# Fitting a nanobody to a bacterial CoA-binding protein

A glutamate on a helix sits at the heart of this site on a bacterial CoA-binding protein, where several side chains of a nanobody converge. The structures and binding effects described here all come from computation, so an experiment could disagree.

Target sequence: MDLQSFYKNIKIIAIVGLSDKIDRPSYEVASYLQSQGYRIIPVNPNISEVLGEKAYPNLLSIPKEVNIDVADIFRKSEDVLPHIKEAVERGDVKTIWMQEGISNSEAESYAKSHGLDVVMNFCLMKAHKKLQNDE

Starting nanobody: EVQLLESGGGLVQPGGSLRLSCAASGFDFDLYLMSWVRQAPGKGPEWVSGILWFNGIAYYADSVKGRFTISRDNSKNTLYLQMNSLRAEDTAVYYCAKADQDGDEYVIDYRGQGTLVTVSS

Backbone model:
Amino acid sequence: MDLQSFYKNIKIIAIVGLSDKIDRPSYEVASYLQSQGYRIIPVNPNISEVLGEKAYPNLLSIPKEVNIDVADIFRKSEDVLPHIKEAVERGDVKTIWMQEGISNSEAESYAKSHGLDVVMNFCLMKAHKKLQNDE
Amino acid sequence: EVQLLESGGGLVQPGGSLRLSCAASGFDFDLYLMSWVRQAPGKGPEWVSGILWFNGIAYYADSVKGRFTISRDNSKNTLYLQMNSLRAEDTAVYYCAKADQDGDEYVIDYRGQGTLVTVSS
Repeated sequence: MDLQSFYKNIKIIAIVGLSDKIDRPSYEVASYLQSQGYRIIPVNPNISEVLGEKAYPNLLSIPKEVNIDVADIFRKSEDVLPHIKEAVERGDVKTIWMQEGISNSEAESYAKSHGLDVVMNFCLMKAHKKLQNDE
Repeated sequence: EVQLLESGGGLVQPGGSLRLSCAASGFDFDLYLMSWVRQAPGKGPEWVSGILWFNGIAYYADSVKGRFTISRDNSKNTLYLQMNSLRAEDTAVYYCAKADQDGDEYVIDYRGQGTLVTVSS
């Protein structure tokens, strides 16, 4: 994957498992991406709002008018597959991004077999910051 | 190779102050939460403070709130701990620690060899 092109072309990132607790990696990553001009969409059935954005209980409940480029996942490795199946069902998601500490070979195979790009065990924020430092 | 080198420890009287430093190398310092952990003689490790790289938000254990201040200088790859109003119970080896992400939690990945702080009359 060409990361420079990836970051240039994405606009809307659904963050699955985004916490409303400020001391969580999901909050830090979401806040950073928002500061960089990306629209973040929280996906968490246990909250209604975070970082000024309405939260949705799942990917399928996000209005179809919202074109989700990336599903960025902060769920446990064993819980990832159902969210990826929803991303495939939506039809607009092109990239599944599993954050650091999260990987699932079955979920990866499923997503790739449906034409999605997959990143596992990597931080979307750190990858973005690294590109800025190299420029 | 990750290297964390603490300095600034010493003997100080109760009510005194010390400033600890940690020189970091072998990783991209400005991508990681950094923290201080201490271990008193005969005790287990105790998390003291942490600071985010992105927004500078700092966290403190209740036992040090209002007395200790964590800071970082990303241009010098250096972490600091300003310790004021020191008490005998603050006596410990203080370790600089690099945190990493594990899902939606931070975990300590590496720590240095430590610097000894002794608070005694």

Numbering is sequential along each chain, not by an antibody scheme. The glutamate is target Glu28, which accepts hydrogen bonds from binder Trp53 in CDR2 and Tyr106 in CDR3. The target's Ile22 to Pro25 stretch runs just ahead of it, and CDR1 faces target Lys126, Lys129 and Lys130.

## CDR1 and the lysine helix

The first round tries L31M, where the binder's leucine rests against all three lysines. Binding is predicted to stay about the same, and the starting design remains the running best. Methionine keeps target Lys129 and Lys130 but loses Lys126, while binder Asp30 gains a salt bridge to Lys129, perhaps an even trade.

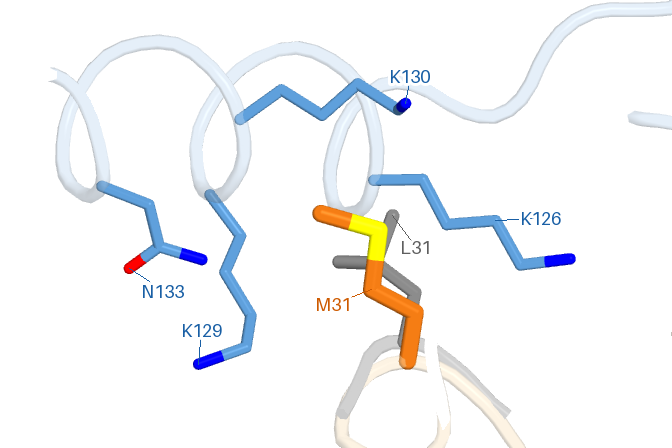
L31M, with the old side chain in gray, the new one in orange, and target Lys126, Lys129, Lys130 and Asn133 in blue. These views use one predicted model apiece and draw its polar contacts as dashes; the text goes by what most predictions agree on, which may be fewer bonds.

D28T/L31R changes the same leucine along with binder Asp28, which forms a salt bridge with target Lys130. The pair is expected to hurt badly and is dropped. The nanobody can no longer be placed reliably. Removing a negative charge and adding a positive one beside three lysines plausibly causes repulsion.

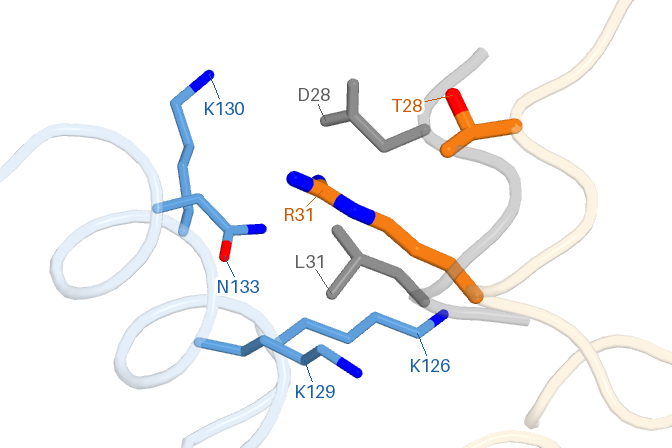
D28T/L31R near target Lys126, Lys129 and Lys130.

## CDR2 and CDR3 around the glutamate

Q101I replaces a CDR3 glutamine that lies against target Pro25 and Glu100. The swap is predicted to improve binding and joins the running best. Isoleucine touches the same two residues, and binder Asp30 again pairs with target Lys129. That bridge brought no net gain with L31M, so a better fit of hydrocarbon against the proline ring seems the likelier reason.

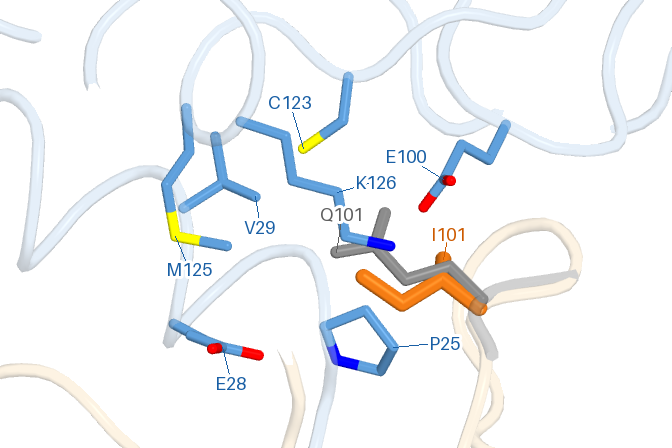
Q101I among target Pro25, Glu28, Glu100 and Met125.

The next round is F54M/Y106W. Binder Phe54 touches target Glu28, Ser31 and Tyr32, while Tyr106 lies along target Asp23, Arg24 and Pro25 and hydrogen-bonds to Glu28. Together the swaps are predicted to destabilize the complex, and neither is kept. Methionine finds no lasting contact. Tryptophan touches Pro25 and Glu28 and bonds to the Asp23 backbone, but loses the bond to the glutamate. Either loss could be responsible.

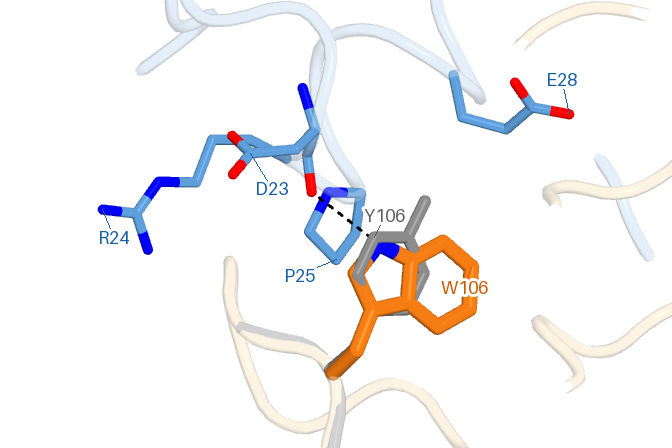
Y106W beside target Asp23, Arg24, Pro25 and Glu28.

In CDR2, L52Y replaces a leucine whose only partner is target Glu28. This is expected to help, and Tyr52 is carried forward. Its ring lies against target Tyr27 and Glu28, and it hydrogen-bonds to the backbone of target Ile22 as binder Tyr59 gives up that bond. Binder Ile57 also meets Ile22. The larger side chain probably covers surface that leucine cannot reach.

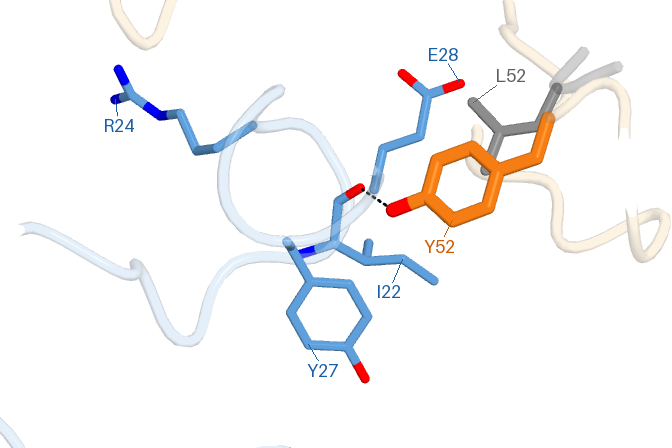
L52Y with target Ile22, Arg24, Tyr27 and Glu28.

Y52W/I101Q enlarges that ring and restores glutamine where binder Ile101 meets target Pro25 and Glu100. Predicted binding hardly moves, so the running best stands. Tryptophan spans target Ile22, Tyr27, Glu28 and Ser31 without the backbone bond, and glutamine keeps both partners. Binder Asp104 gains target Phe74, but Trp53 loses its bond to Glu28 and Ile57 leaves Ile22. Since glutamine fared worse than isoleucine earlier, tryptophan may be offsetting a cost.

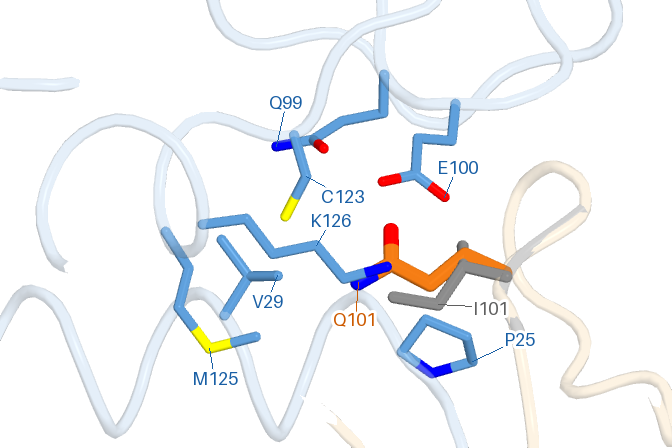
I101Q among target Pro25, Glu100, Met125 and Lys126.

F54P puts proline in place of the binder ring that leans on target Ser31 and Tyr32. It is predicted to impair binding severely and is discarded. Proline makes no persistent contact, neighboring Trp53 loses target Met125 and its bond to Glu28, and binder Leu31 loses target Lys130. Besides removing an aromatic surface, proline restricts the backbone and may distort CDR2.

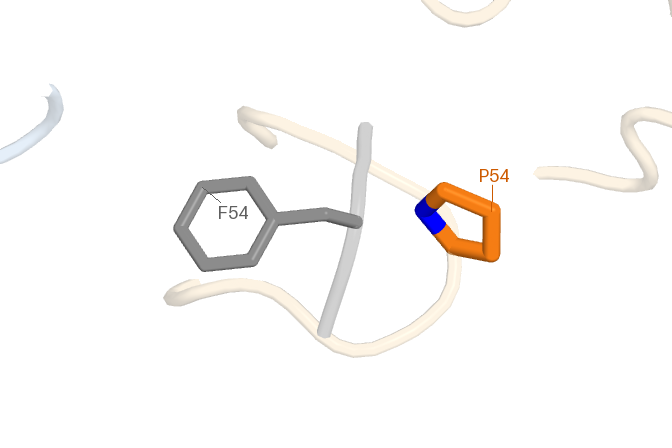
F54P, with the old binder laid onto the new pose and no target residue near enough to draw.

Y52R/E105W changes the binder tyrosine that meets target Ile22, Tyr27 and Glu28, plus a CDR3 glutamate that only grazes target Arg24 and Pro25. The combination is predicted to destabilize the complex greatly, and the running best is unchanged. No trustworthy pose emerges, so contacts cannot explain the result. Arginine might seem a natural partner for Glu28, but its flexible chain may be a poor substitute for a ring, and the new tryptophan could also be at fault.

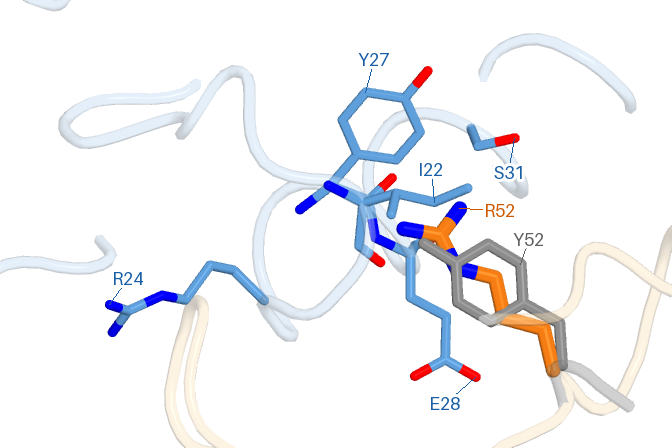
Y52R laid onto the earlier design's pose, near target Ile22, Tyr27, Glu28 and Ser31.

The same two binder residues change in Y52N/E105Y. This round is expected to hurt a great deal and is also set aside. Tyr105 lies against target Arg24 and hydrogen-bonds to it, but Asn52 scarcely reaches target Glu28. Binder Trp53 loses its bond to Glu28, while Ile57 and Tyr106 lose target Ile22 and Asp23, respectively. Losing the ring at 52 may loosen its surroundings, although the two swaps are not tested separately.

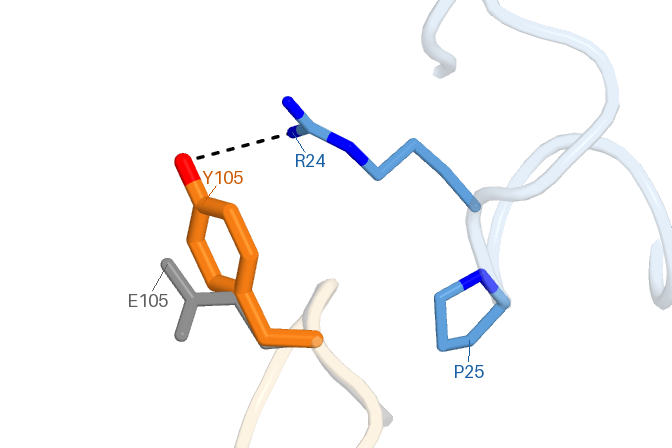
E105Y beside target Arg24 and Pro25.

D28E/Y52F lengthens binder Asp28, now only brushing target Lys130, and removes the hydroxyl from Tyr52, the residue bonded to the target's Ile22 backbone. The pair is expected to make little difference and is not adopted. The new glutamate skims target Lys130 and Asn133. Phenylalanine touches target Ile22, Tyr27 and Glu28 with no hydrogen bond, which suggests that the ring matters more than its hydroxyl.

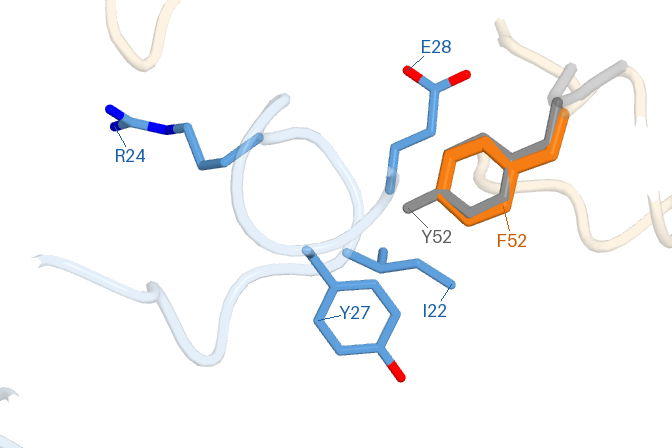
Y52F with target Ile22, Arg24, Tyr27 and Glu28.

## Along the target's Ile22 to Pro25 stretch

L33V/E105R alters two binder residues on the fringe of contact, Leu33 near target Glu28 and Glu105 near target Arg24 and Pro25. The swaps are predicted to stabilize the complex, and both enter the running best. Valine remains marginal, arginine settles against Arg24, and binder Tyr52 gains a hydrogen bond to the Glu28 backbone. Two nearby positive charges would normally repel, but arginines can stack, so the added contact may outweigh that cost. Neither swap can be credited alone.

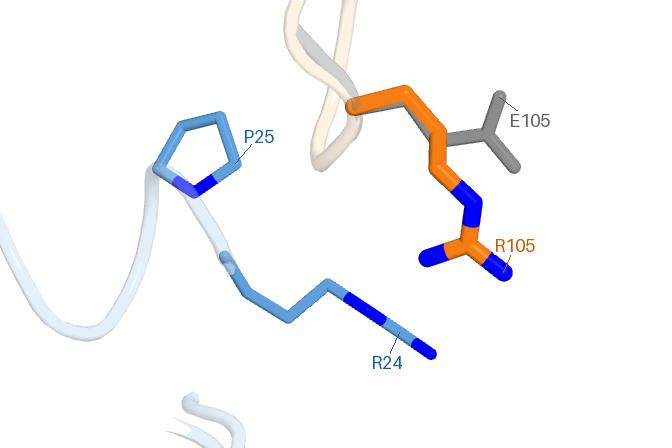
E105R beside target Arg24 and Pro25.

Y106W now comes by itself, replacing the binder tyrosine that covers target Asp23, Arg24, Pro25 and Glu28 and hydrogen-bonds to the glutamate. It is predicted to impair binding sharply, so tyrosine stays. Tryptophan still touches Arg24, Pro25 and Glu28, but again bonds to the Asp23 backbone instead of the glutamate. Binder Leu31 also loses target Lys126. The bulkier ring probably fits poorly and cannot make up for the lost bond.

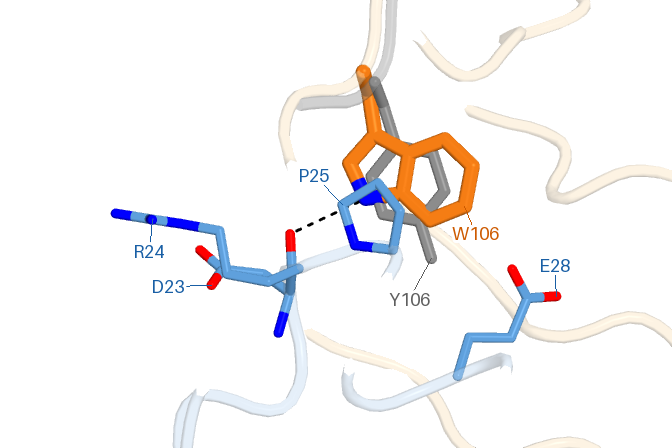
Y106W with target Asp23, Arg24, Pro25 and Glu28.

In I57L/I108L, binder Ile57 starts against target Ile22, while Ile108 has no regular partner on the target. This round is expected to help and becomes the running best. Leu57 still touches Ile22, and Leu108 remains out of contact. Binder Val33 now meets target Glu28, and Tyr52 loses its bond to that residue's backbone. Binder Asp100 sheds both a repulsive approach to target Glu100 and a salt bridge to Lys126. These mixed changes do not clearly explain the gain.

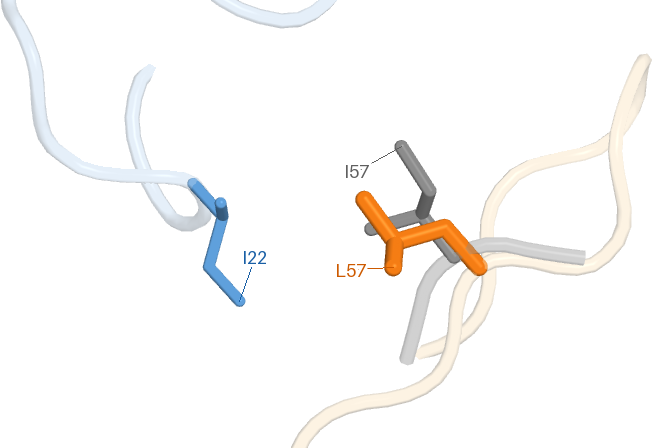
I57L next to target Ile22.

I101R/Y106M replaces the binder isoleucine on target Pro25 and Glu100 and the tyrosine bonded to target Glu28. Binding is predicted to hold roughly level, leaving the running best in place. Methionine touches Pro25 and Glu28 without a hydrogen bond. Arginine keeps isoleucine's partners and forms salt bridges to Glu28 and Glu100, though it nears target Lys126, to which binder Tyr32 now hydrogen-bonds. The new bridges may compensate for the missing tyrosine.

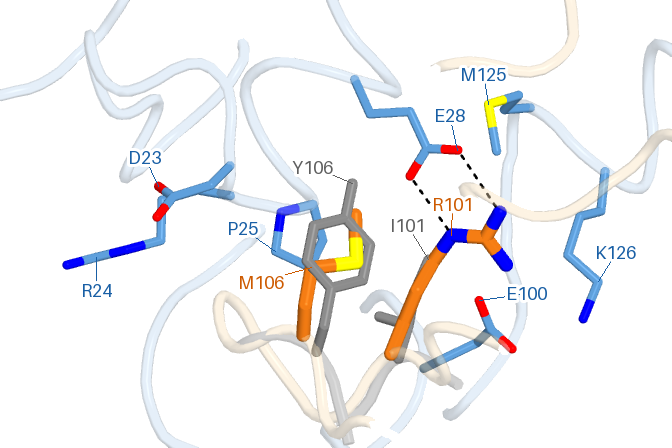
I101R/Y106M among target Pro25, Glu28, Glu100 and Lys126.

L57M/Y59N changes two CDR2 residues that rest on target Ile22, with Tyr59 also reaching target Asp23. The pair is predicted to destabilize the complex substantially and is not kept. Both new side chains still touch Ile22, but the Asp23 contact is gone. A small polar asparagine probably covers this loop less well than a ring, though methionine may share the blame.

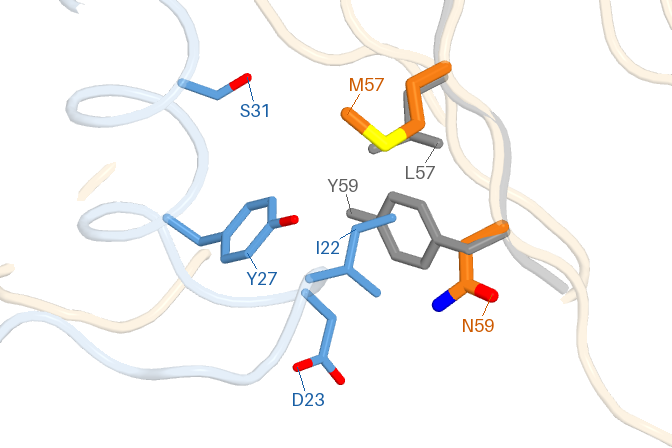
L57M/Y59N near target Ile22, Asp23, Tyr27 and Ser31.

## The whole interface

The best design overall carries L33V/L52Y/I57L/Q101I/E105R/I108L. It is predicted to bind far better than the start, with a confidently modelled interface.

Final nanobody: EVQLLESGGGLVQPGGSLRLSCAASGFDFDLYVMSWVRQAPGKGPEWVSGIYWFNGLAYYADSVKGRFTISRDNSKNTLYLQMNSLRAEDTAVYYCAKADIDGDRYVLDYRGQGTLVTVSS

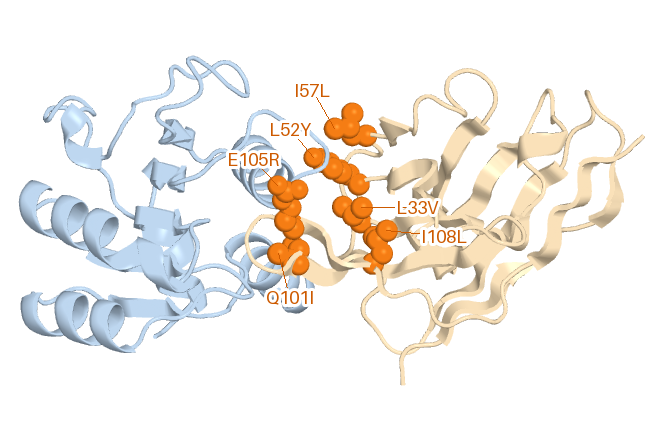
The final complex, with the target in pale blue, the binder in pale orange and the changed side chains as orange spheres.

The predictions favor aromatic side chains around target Glu28: a ring at binder position 52, Trp53 and Tyr106 as hydrogen-bond donors, Phe54 against target Ser31 and Tyr32, and probably Tyr59 over target Ile22 and Asp23. Isoleucine suits binder position 101, while arginine there with Met106 does about as well. Binder Val33 with Arg105, and Leu57 with Leu108, are supported only as pairs. Binder Gly103 and Asp104, never varied, supply hydrogen bonds to target Glu100 and Ser26.

The same predictions argue against proline at binder position 54 and tryptophan at 106. With less certainty, because those swaps came in pairs, they also discourage trading the rings at 52 or 59 for nonaromatic polar side chains, or making CDR1 more positive where it faces the target's lysines.